Changing a nanobody against exodeoxyribonuclease III

The target is exodeoxyribonuclease III from Betaproteobacteria, or possibly one domain of it: MPKIVSANLNGIRSAAKKGFFEWLQKEAPDFVCVQELKAQAADMTEDFLAPAGYVGHFHYAQKKGYSGVGVYSRRQPDSVRIGFGNTEFDDEGRYVECDYGDLTVISVFGRSCCWLF

The starting binder is a nanobody, numbered sequentially along its chain, as is the target: QVQLQESGGGLVQAGGSLRLSCAASEHISSSSILGWFRQAPGKEREFVAAILTLSDKIYYADSVKGRFTISRDNAKRTQYLQMSSLKPEDTAVYYCAALDFLKESDEPDGFDYWGQGTQVTVSS

Here is the predicted structure of the unmutated complex.
Amino acid sequence: MPKIVSANLNGIRSAAKKGFFEWLQKEAPDFVCVQELKAQAADMTEDFLAPAGYVGHFHYAQKKGYSGVGVYSRRQPDSVRIGFGNTEFDDEGRYVECDYGDLTVISVFGRSCCWLF
Amino acid sequence: QVQLQESGGGLVQAGGSLRLSCAASEHISSSSILGWFRQAPGKEREFVAAILTLSDKIYYADSVKGRFTISRDNAKRTQYLQMSSLKPEDTAVYYCAALDFLKESDEPDGFDYWGQGTQVTVSS
Repeated sequence: MPKIVSANLNGIRSAAKKGFFEWLQKEAPDFVCVQELKAQAADMTEDFLAPAGYVGHFHYAQKKGYSGVGVYSRRQPDSVRIGFGNTEFDDEGRYVECDYGDLTVISVFGRSCCWLF
Repeated sequence: QVQLQESGGGLVQAGGSLRLSCAASEHISSSSILGWFRQAPGKEREFVAAILTLSDKIYYADSVKGRFTISRDNAKRTQYLQMSSLKPEDTAVYYCAALDFLKESDEPDGFDYWGQGTQVTVSS
């Protein structure tokens, strides 16, 4: 069984200062679904986008300091869907779906992201 | 409030087939997960099959792969579970369920809507 963690970051920059990425390296879960990034693409350093041993995929809100979800994983997905495909709902950075062939991991605003199929 | 209603359960001989239906009382958004679960007496509820409606990806539990087929008809607000090559081990109450990604939930880890269940009994 893969080790999957769901984490509400309440701001990725704040979470970094509080040791989130050190925890990630130490515990090394197979997948981490993150919520409440509270950052946009321009705020993301390389250490946030691809911490050692991980790849990351994110959906950012248009509003600064608000929402945003992502998936960190130790394997490259076969495909990634970012957003619902509906501009009415996609302004808030609410949905990332990563398909790995044998399973799919979904990170969603306001919900646990650990739907494994 | 969406209500789900299963039908099509019953008693069937091993090797037989059944088709379960699940009708929704109103439209569920195209941004959803549709699923089937089952629970045998004295066991935990287990996943059977799901459709991720945004990507049209379909998943099955290993125990039913090749024997069960999930499908849907959006116009009828109905999802289906076609069961074939049934075994006594498939005996359970089968539940349909739906998760609407656009709905905020007080239960973030669960599906939003559940049917009442339909009994499937497979005799040897």

All structures and binding outcomes here are computational predictions, and none has been measured.

Trial 1. Does L99F, in CDR3, leave binding intact?

Result: Yes, predicted binding is essentially untouched. Binder Leu99 rests against target Arg111 and Trp115. Phenylalanine keeps both contacts and reaches target Ser112, while binder Phe111 settles against Trp115. There seems to be room for a ring but little reward for it, so the starting design stays.

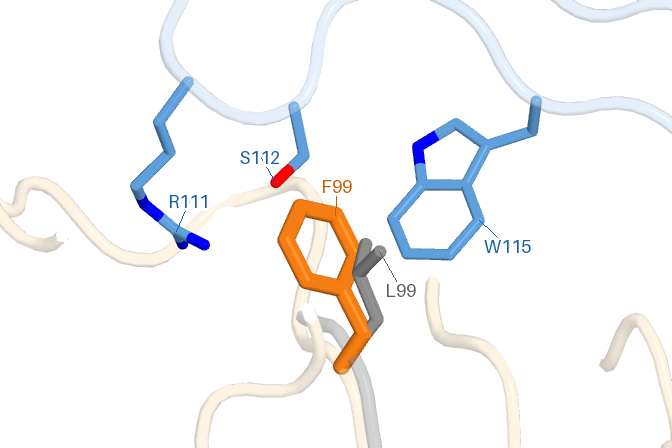
L99F beside target Arg111, Ser112 and Trp115, with the old side chain gray, the new one orange and target residues blue. In every panel, a dashed line is a polar contact in that particular model; the text follows the consensus of the predictions, so the two can differ.

Trial 2. Is binding impaired by F101I/F111I, both in CDR3?

Result: Yes, it is predicted to be impaired, and the pair is dropped. Binder Phe101 lies against target Phe84, Tyr95, Ile106, Val108 and Trp115, whereas binder Phe111 only grazes Trp115. The variant cannot be placed reliably on the target, so its contacts are unknown, and neither change can be blamed alone.

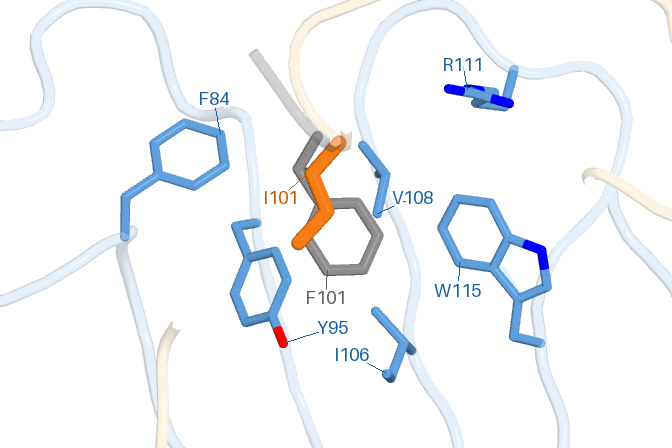
F101I among target Phe84, Tyr95, Ile106, Val108, Arg111 and Trp115.

Trial 3. Good or bad for binding: L54F/P108D, in CDR2 and CDR3?

Result: Neither good nor bad, by prediction, and neither change is kept. Binder Phe54 meets target Arg81, Phe84 and Tyr95, just as leucine does, and binder position 108 stays marginal. Elsewhere, binder Leu52 and Ser55 lose contacts while binder Glu104 and Phe111 gain some, which may even out.

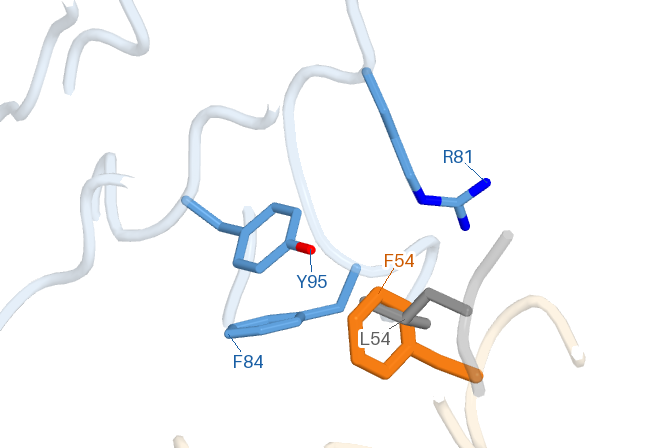
L54F beside target Arg81, Phe84 and Tyr95.

Trial 4. Does I33F/D100Q, in CDR1 and CDR3, give the target a stronger partner than the best design so far?

Result: No, a far weaker one is predicted, and the pair is discarded. Binder Ile33 touches target Trp115 and Phe117, and binder Asp100 has a backbone hydrogen bond with target Arg111. A ring might crowd the first site, or the lost negative charge might matter near the arginine, but there is no dependable model of this complex to tell us.

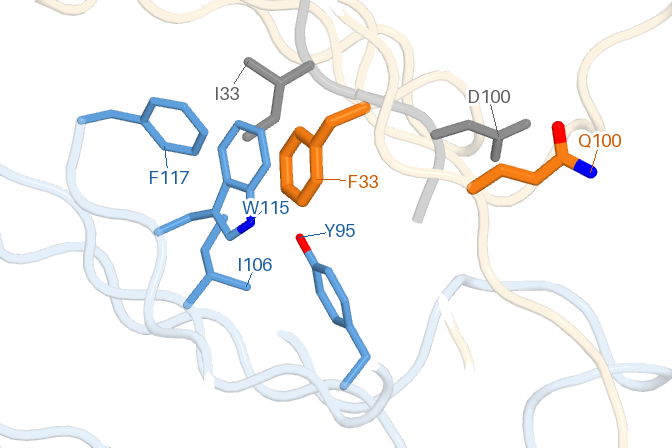
I33F/D100Q with target Tyr95, Ile106, Trp115 and Phe117.

Trial 5. Does F101L/K103L, in CDR3, give better affinity than the best design so far has?

Result: Yes, better predicted affinity, and both changes are carried forward. Binder Leu101 retains target Phe84 and Tyr95 but gives up the ring's other contacts. Binder Leu103 keeps the lysine's backbone hydrogen bond to target Arg111. Nearby, binder Glu104 now meets target Phe109, and binder Ser105 bonds backbone to backbone with target Gly110. A smaller side chain, or less positive charge near Arg111, may let the loop settle; the trial cannot separate the two.

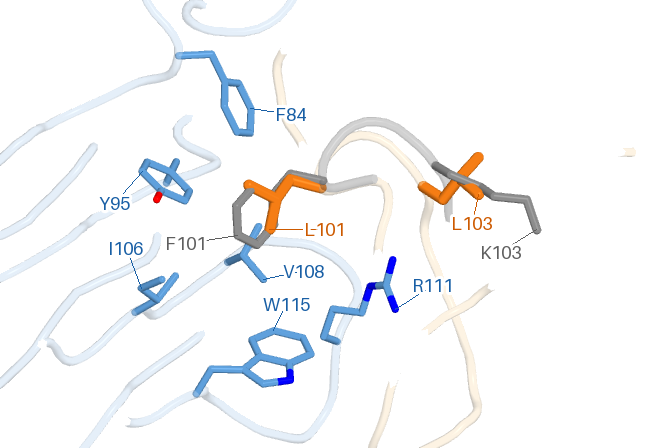
F101L/K103L among target Phe84, Tyr95, Ile106, Val108, Arg111 and Trp115.

Trial 6. Is S105A, in CDR3, affinity-enhancing, affinity-reducing or neutral?

Result: Neutral, as computed, so serine stays. Binder Ala105 preserves the bond with target Gly110, as one would expect of a link between main chains. Binder Glu104 gains a salt bridge to target Arg94 and binder Asp106 bonds to target Ser112, but binder Lys57 loses its bridge to target Glu97.

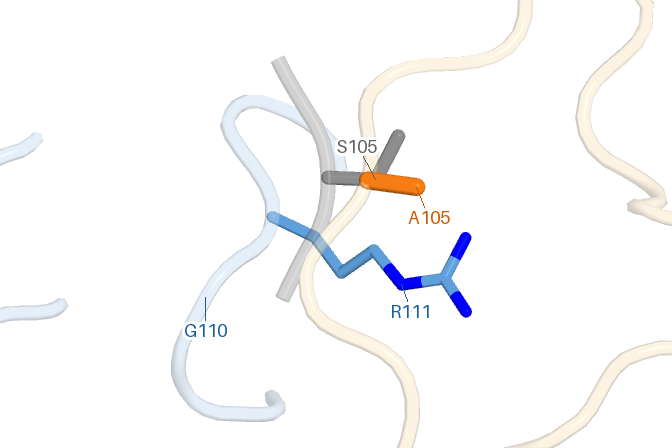
S105A beside target Gly110 and Arg111.

Trial 7. Does S32I, in CDR1, leave binding intact?

Result: Yes, and it improves predicted binding, so it joins the best design so far. Binder Ser32 has no lasting contact, whereas isoleucine reaches target Phe84, Tyr95 and Val108. Neighbouring contacts shift, with binder Ser30 and Leu101 gaining target Phe89 and binder Ser31 and Leu102 leaving Phe84. The likely benefit is that a branched hydrocarbon covers a nonpolar patch that a small hydroxyl side chain cannot.

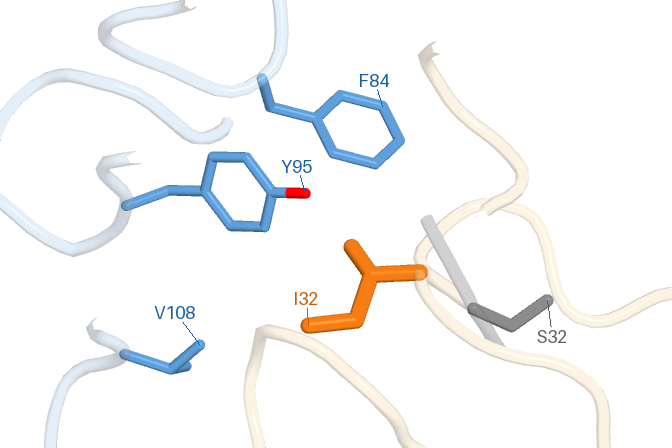
S32I beside target Phe84, Tyr95 and Val108.

Trial 8. Is binding impaired by S30I, also in CDR1?

Result: Yes, impaired in the prediction, and serine is retained. Binder Ser30 touches target Phe89, and isoleucine adds target Phe84. Binder Lys57 and Phe111 also gain contacts, but binder Leu101 loses Phe89. Competition for that ring is possible, though the contacts do not clearly explain the decline.

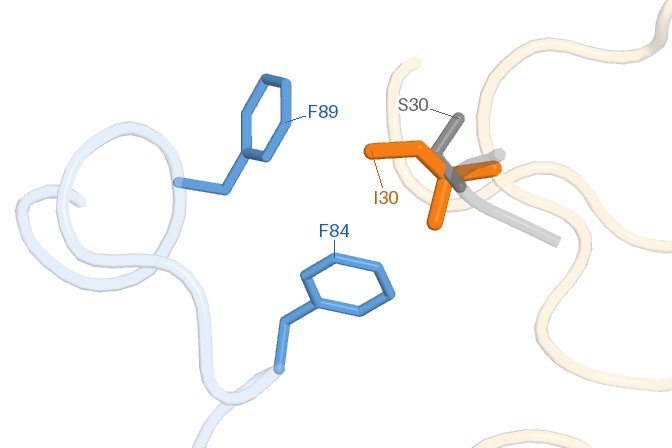
S30I beside target Phe84 and Phe89.

Trial 9. Good or bad for binding: K57R/L99E, in CDR2 and CDR3?

Result: Very bad, by prediction, and neither is kept. Binder Arg57 preserves the lysine's salt bridge to target Asp99. Binder Glu99 replaces leucine's packing against target Arg111 with a salt bridge, yet binder Asp100 and Leu103 lose their backbone hydrogen bonds to that arginine. The new charge pair may disrupt a better arrangement, although K57R could share the blame.

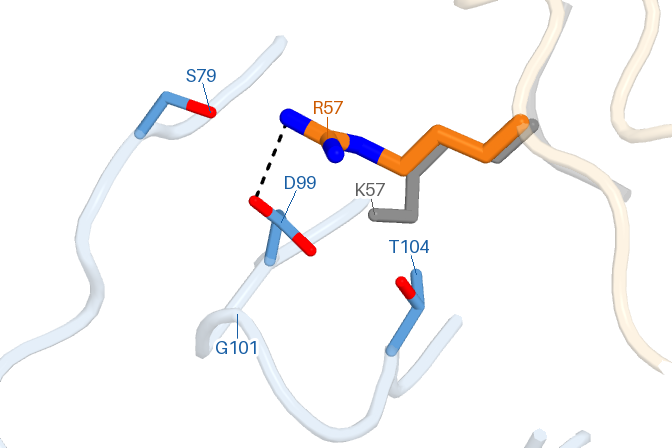
K57R with target Ser79, Asp99, Gly101 and Thr104.

Trial 10. Does L54F, now on its own, give the target a stronger partner than the best design so far?

Result: No, a weaker one as modelled, so leucine stays. Binder Phe54 still touches target Arg81, Phe84 and Tyr95 but loses a backbone hydrogen bond to Arg81. Binder Ile32 also loses target Tyr95 and Val108. The ring may displace Ile32, which would fit the neutral outcome of trial 3, where position 32 is still serine.

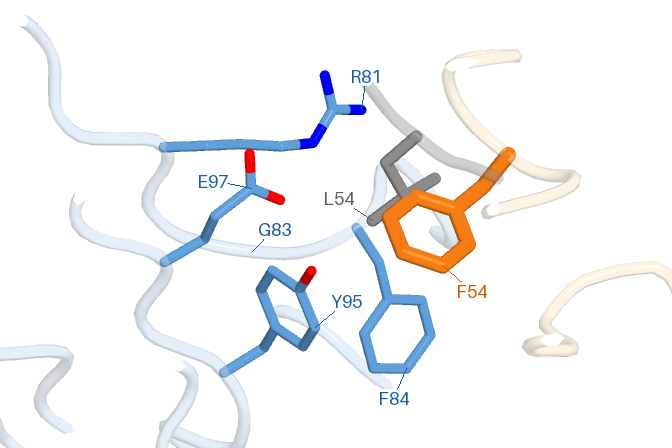
L54F with target Arg81, Gly83, Phe84, Tyr95 and Glu97.

Trial 11. Does D112S, in CDR3, give better affinity than the best design so far has?

Result: No, far poorer predicted affinity, and aspartate remains. Binder Asp112 forms a salt bridge with target Arg111, which the short, uncharged serine hardly reaches. Binder Glu104 and Ser105 also lose their hold on the target's Phe109 and Gly110 stretch, suggesting that the bridge steadies much of the loop.

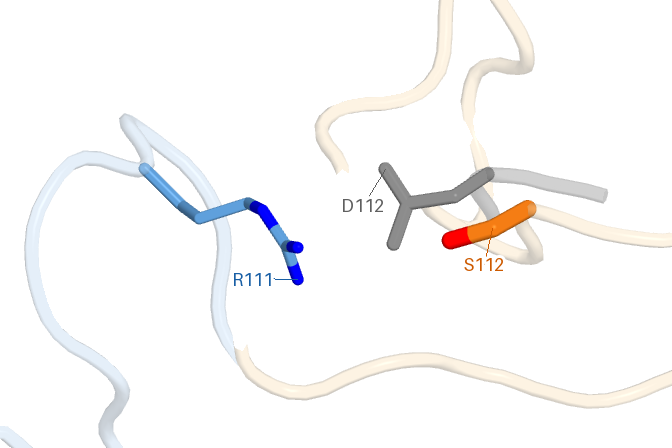
D112S beside target Arg111.

Trial 12. How should we classify L102E, in CDR3: affinity-enhancing, affinity-reducing or neutral?

Result: Affinity-reducing, as computed, and it is set aside. Binder Leu102 leans on target Phe89 and Arg94. Glutamate keeps only Phe89 and forms no salt bridge with the arginine. It probably pays for bringing a charge against an aromatic surface without finding a partner.

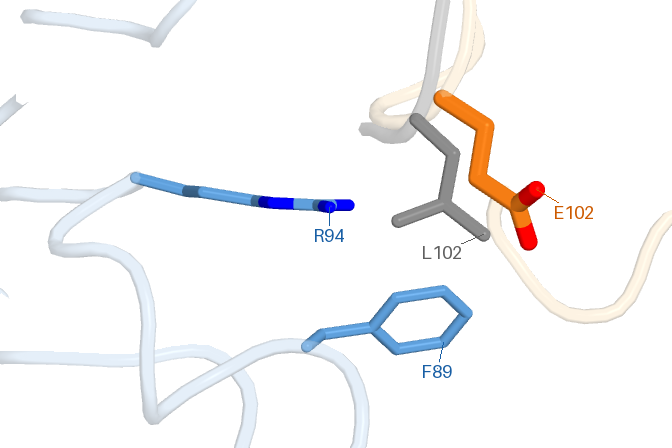
L102E beside target Phe89 and Arg94.

Trial 13. Does L52F/L102V, in CDR2 and CDR3, leave binding intact?

Result: No, it severely impairs predicted binding, and both leucines stay. Binder Phe52 keeps target Thr104 and Ile106 and adds Phe117. Binder Val102 loses target Arg94, as glutamate does in trial 12, and binder Glu104 loses target Phe109. Too much bulk at 52, too little reach at 102, or both could be responsible.

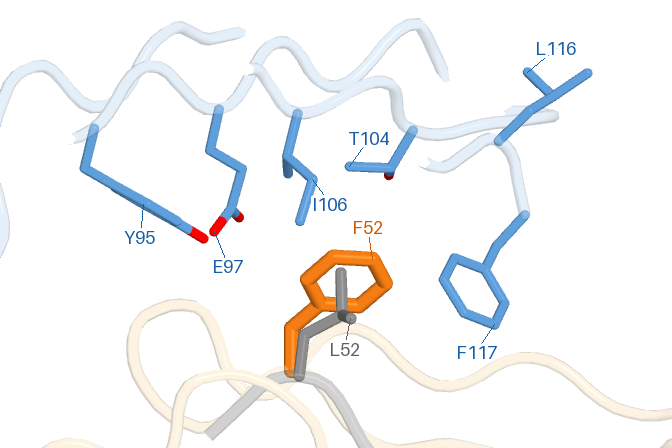
L52F with target Tyr95, Glu97, Thr104, Ile106, Leu116 and Phe117.

Trial 14. Is binding impaired by L54R, in CDR2?

Result: No, it is predicted to be preserved, though with no gain leucine stays. Binder Arg54 maintains the packing against target Arg81, Phe84 and Tyr95 and hydrogen bonds to the backbone of target Gly83 and Phe84. Those bonds may offset the lost backbone bond to Arg81 and the repulsion between the two arginines.

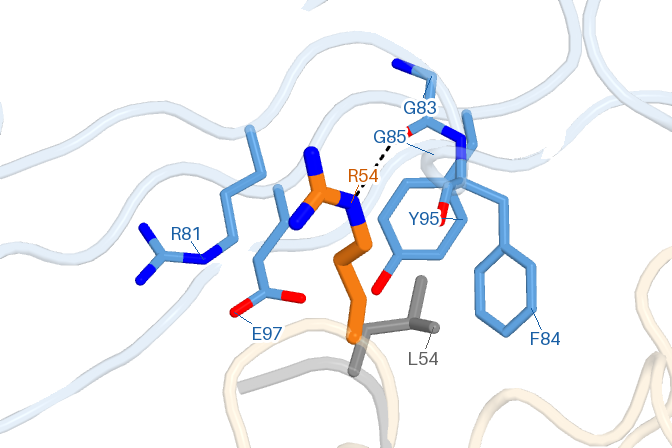
L54R with target Arg81, Gly83, Phe84, Gly85, Tyr95 and Glu97.

Trial 15. Good or bad for binding: Y59W, in CDR2?

Result: Very bad in the prediction, so tyrosine is retained. Binder Tyr59 hydrogen bonds to target Thr104 and lies against both it and target Phe117. Tryptophan keeps only Phe117, while binder Leu52 loses Thr104 and binder Lys57 loses its packing against target Asp99. The larger ring, lacking the hydroxyl, appears to unsettle its neighbours too.

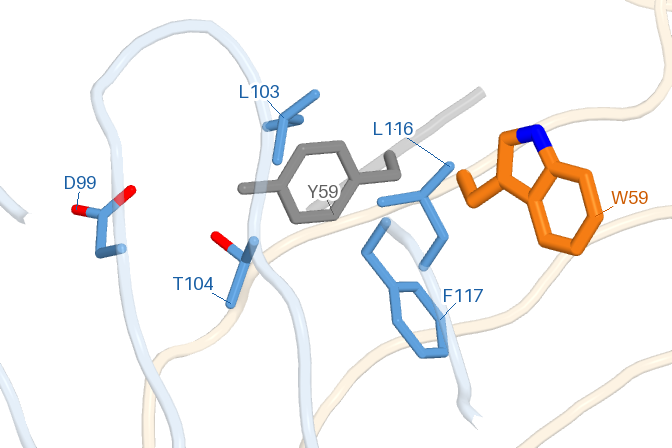
Y59W with target Asp99, Leu103, Thr104, Leu116 and Phe117.

Trial 16. Does F111W, in CDR3, give the target a stronger partner than the best design so far?

Result: Yes, a stronger partner is predicted, and the change is kept. Binder Phe111 makes no consistent contact in the best design so far, whereas tryptophan rests against target Trp115 and Phe117. Its larger ring system probably spans a gap that phenylalanine closes only in some variants.

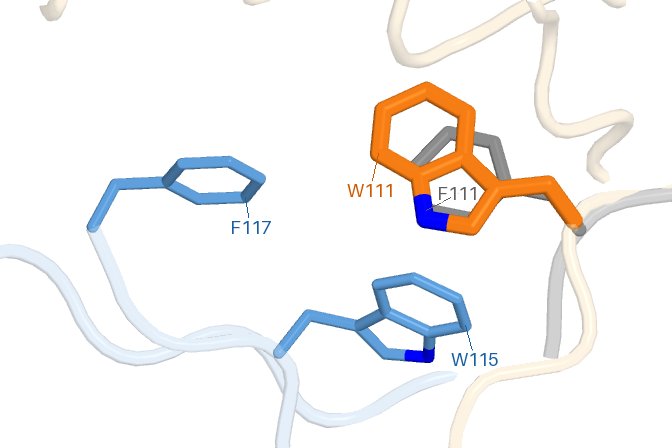
F111W beside target Trp115 and Phe117.

The best design overall carries S32I/F101L/K103L/F111W: QVQLQESGGGLVQAGGSLRLSCAASEHISSSIILGWFRQAPGKEREFVAAILTLSDKIYYADSVKGRFTISRDNAKRTQYLQMSSLKPEDTAVYYCAALDLLLESDEPDGWDYWGQGTQVTVSS

It is predicted to bind far better than the starting design, with moderate confidence in its modelled interface.

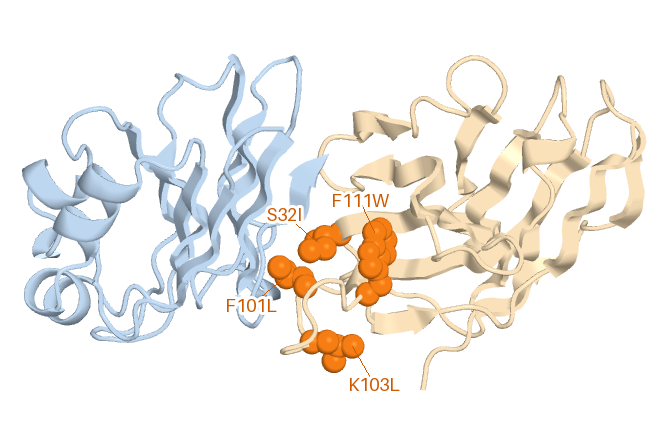
The whole final complex, with the target pale blue, the binder pale orange and the side chains that differ from the start as orange spheres.

What, then, does this target want from a binder? The predictions favor nonpolar cover for two patches. Around target Phe84, Phe89, Tyr95 and Val108, they favor aliphatic side chains: binder Ile32, Leu54, Leu101 and Leu102, with Leu101 tested only alongside Leu103, and arginine tolerated at 54. Around target Trp115 and Phe117, they favor a large aromatic at binder position 111, in the company of binder Ile33, Phe47, Leu52 and Leu99.

They also favor keeping the polar anchors: an acidic binder residue at 112 for target Arg111, the CDR3 backbone bonds to target Gly110 and Arg111, and binder Tyr59 for target Thr104. Binder Lys57 supplies a positive partner for target Asp99.

The predictions argue against isoleucine at binder position 30, phenylalanine at 54 once Ile32 is present, tryptophan at 59, glutamate at 102 and serine at 112. F101I/F111I, I33F/D100Q, K57R/L99E and L52F/L102V are disfavored as pairs. In these models, added bulk pays where a side chain has no stable contact with the target, and is neutral or costly where one is already in place.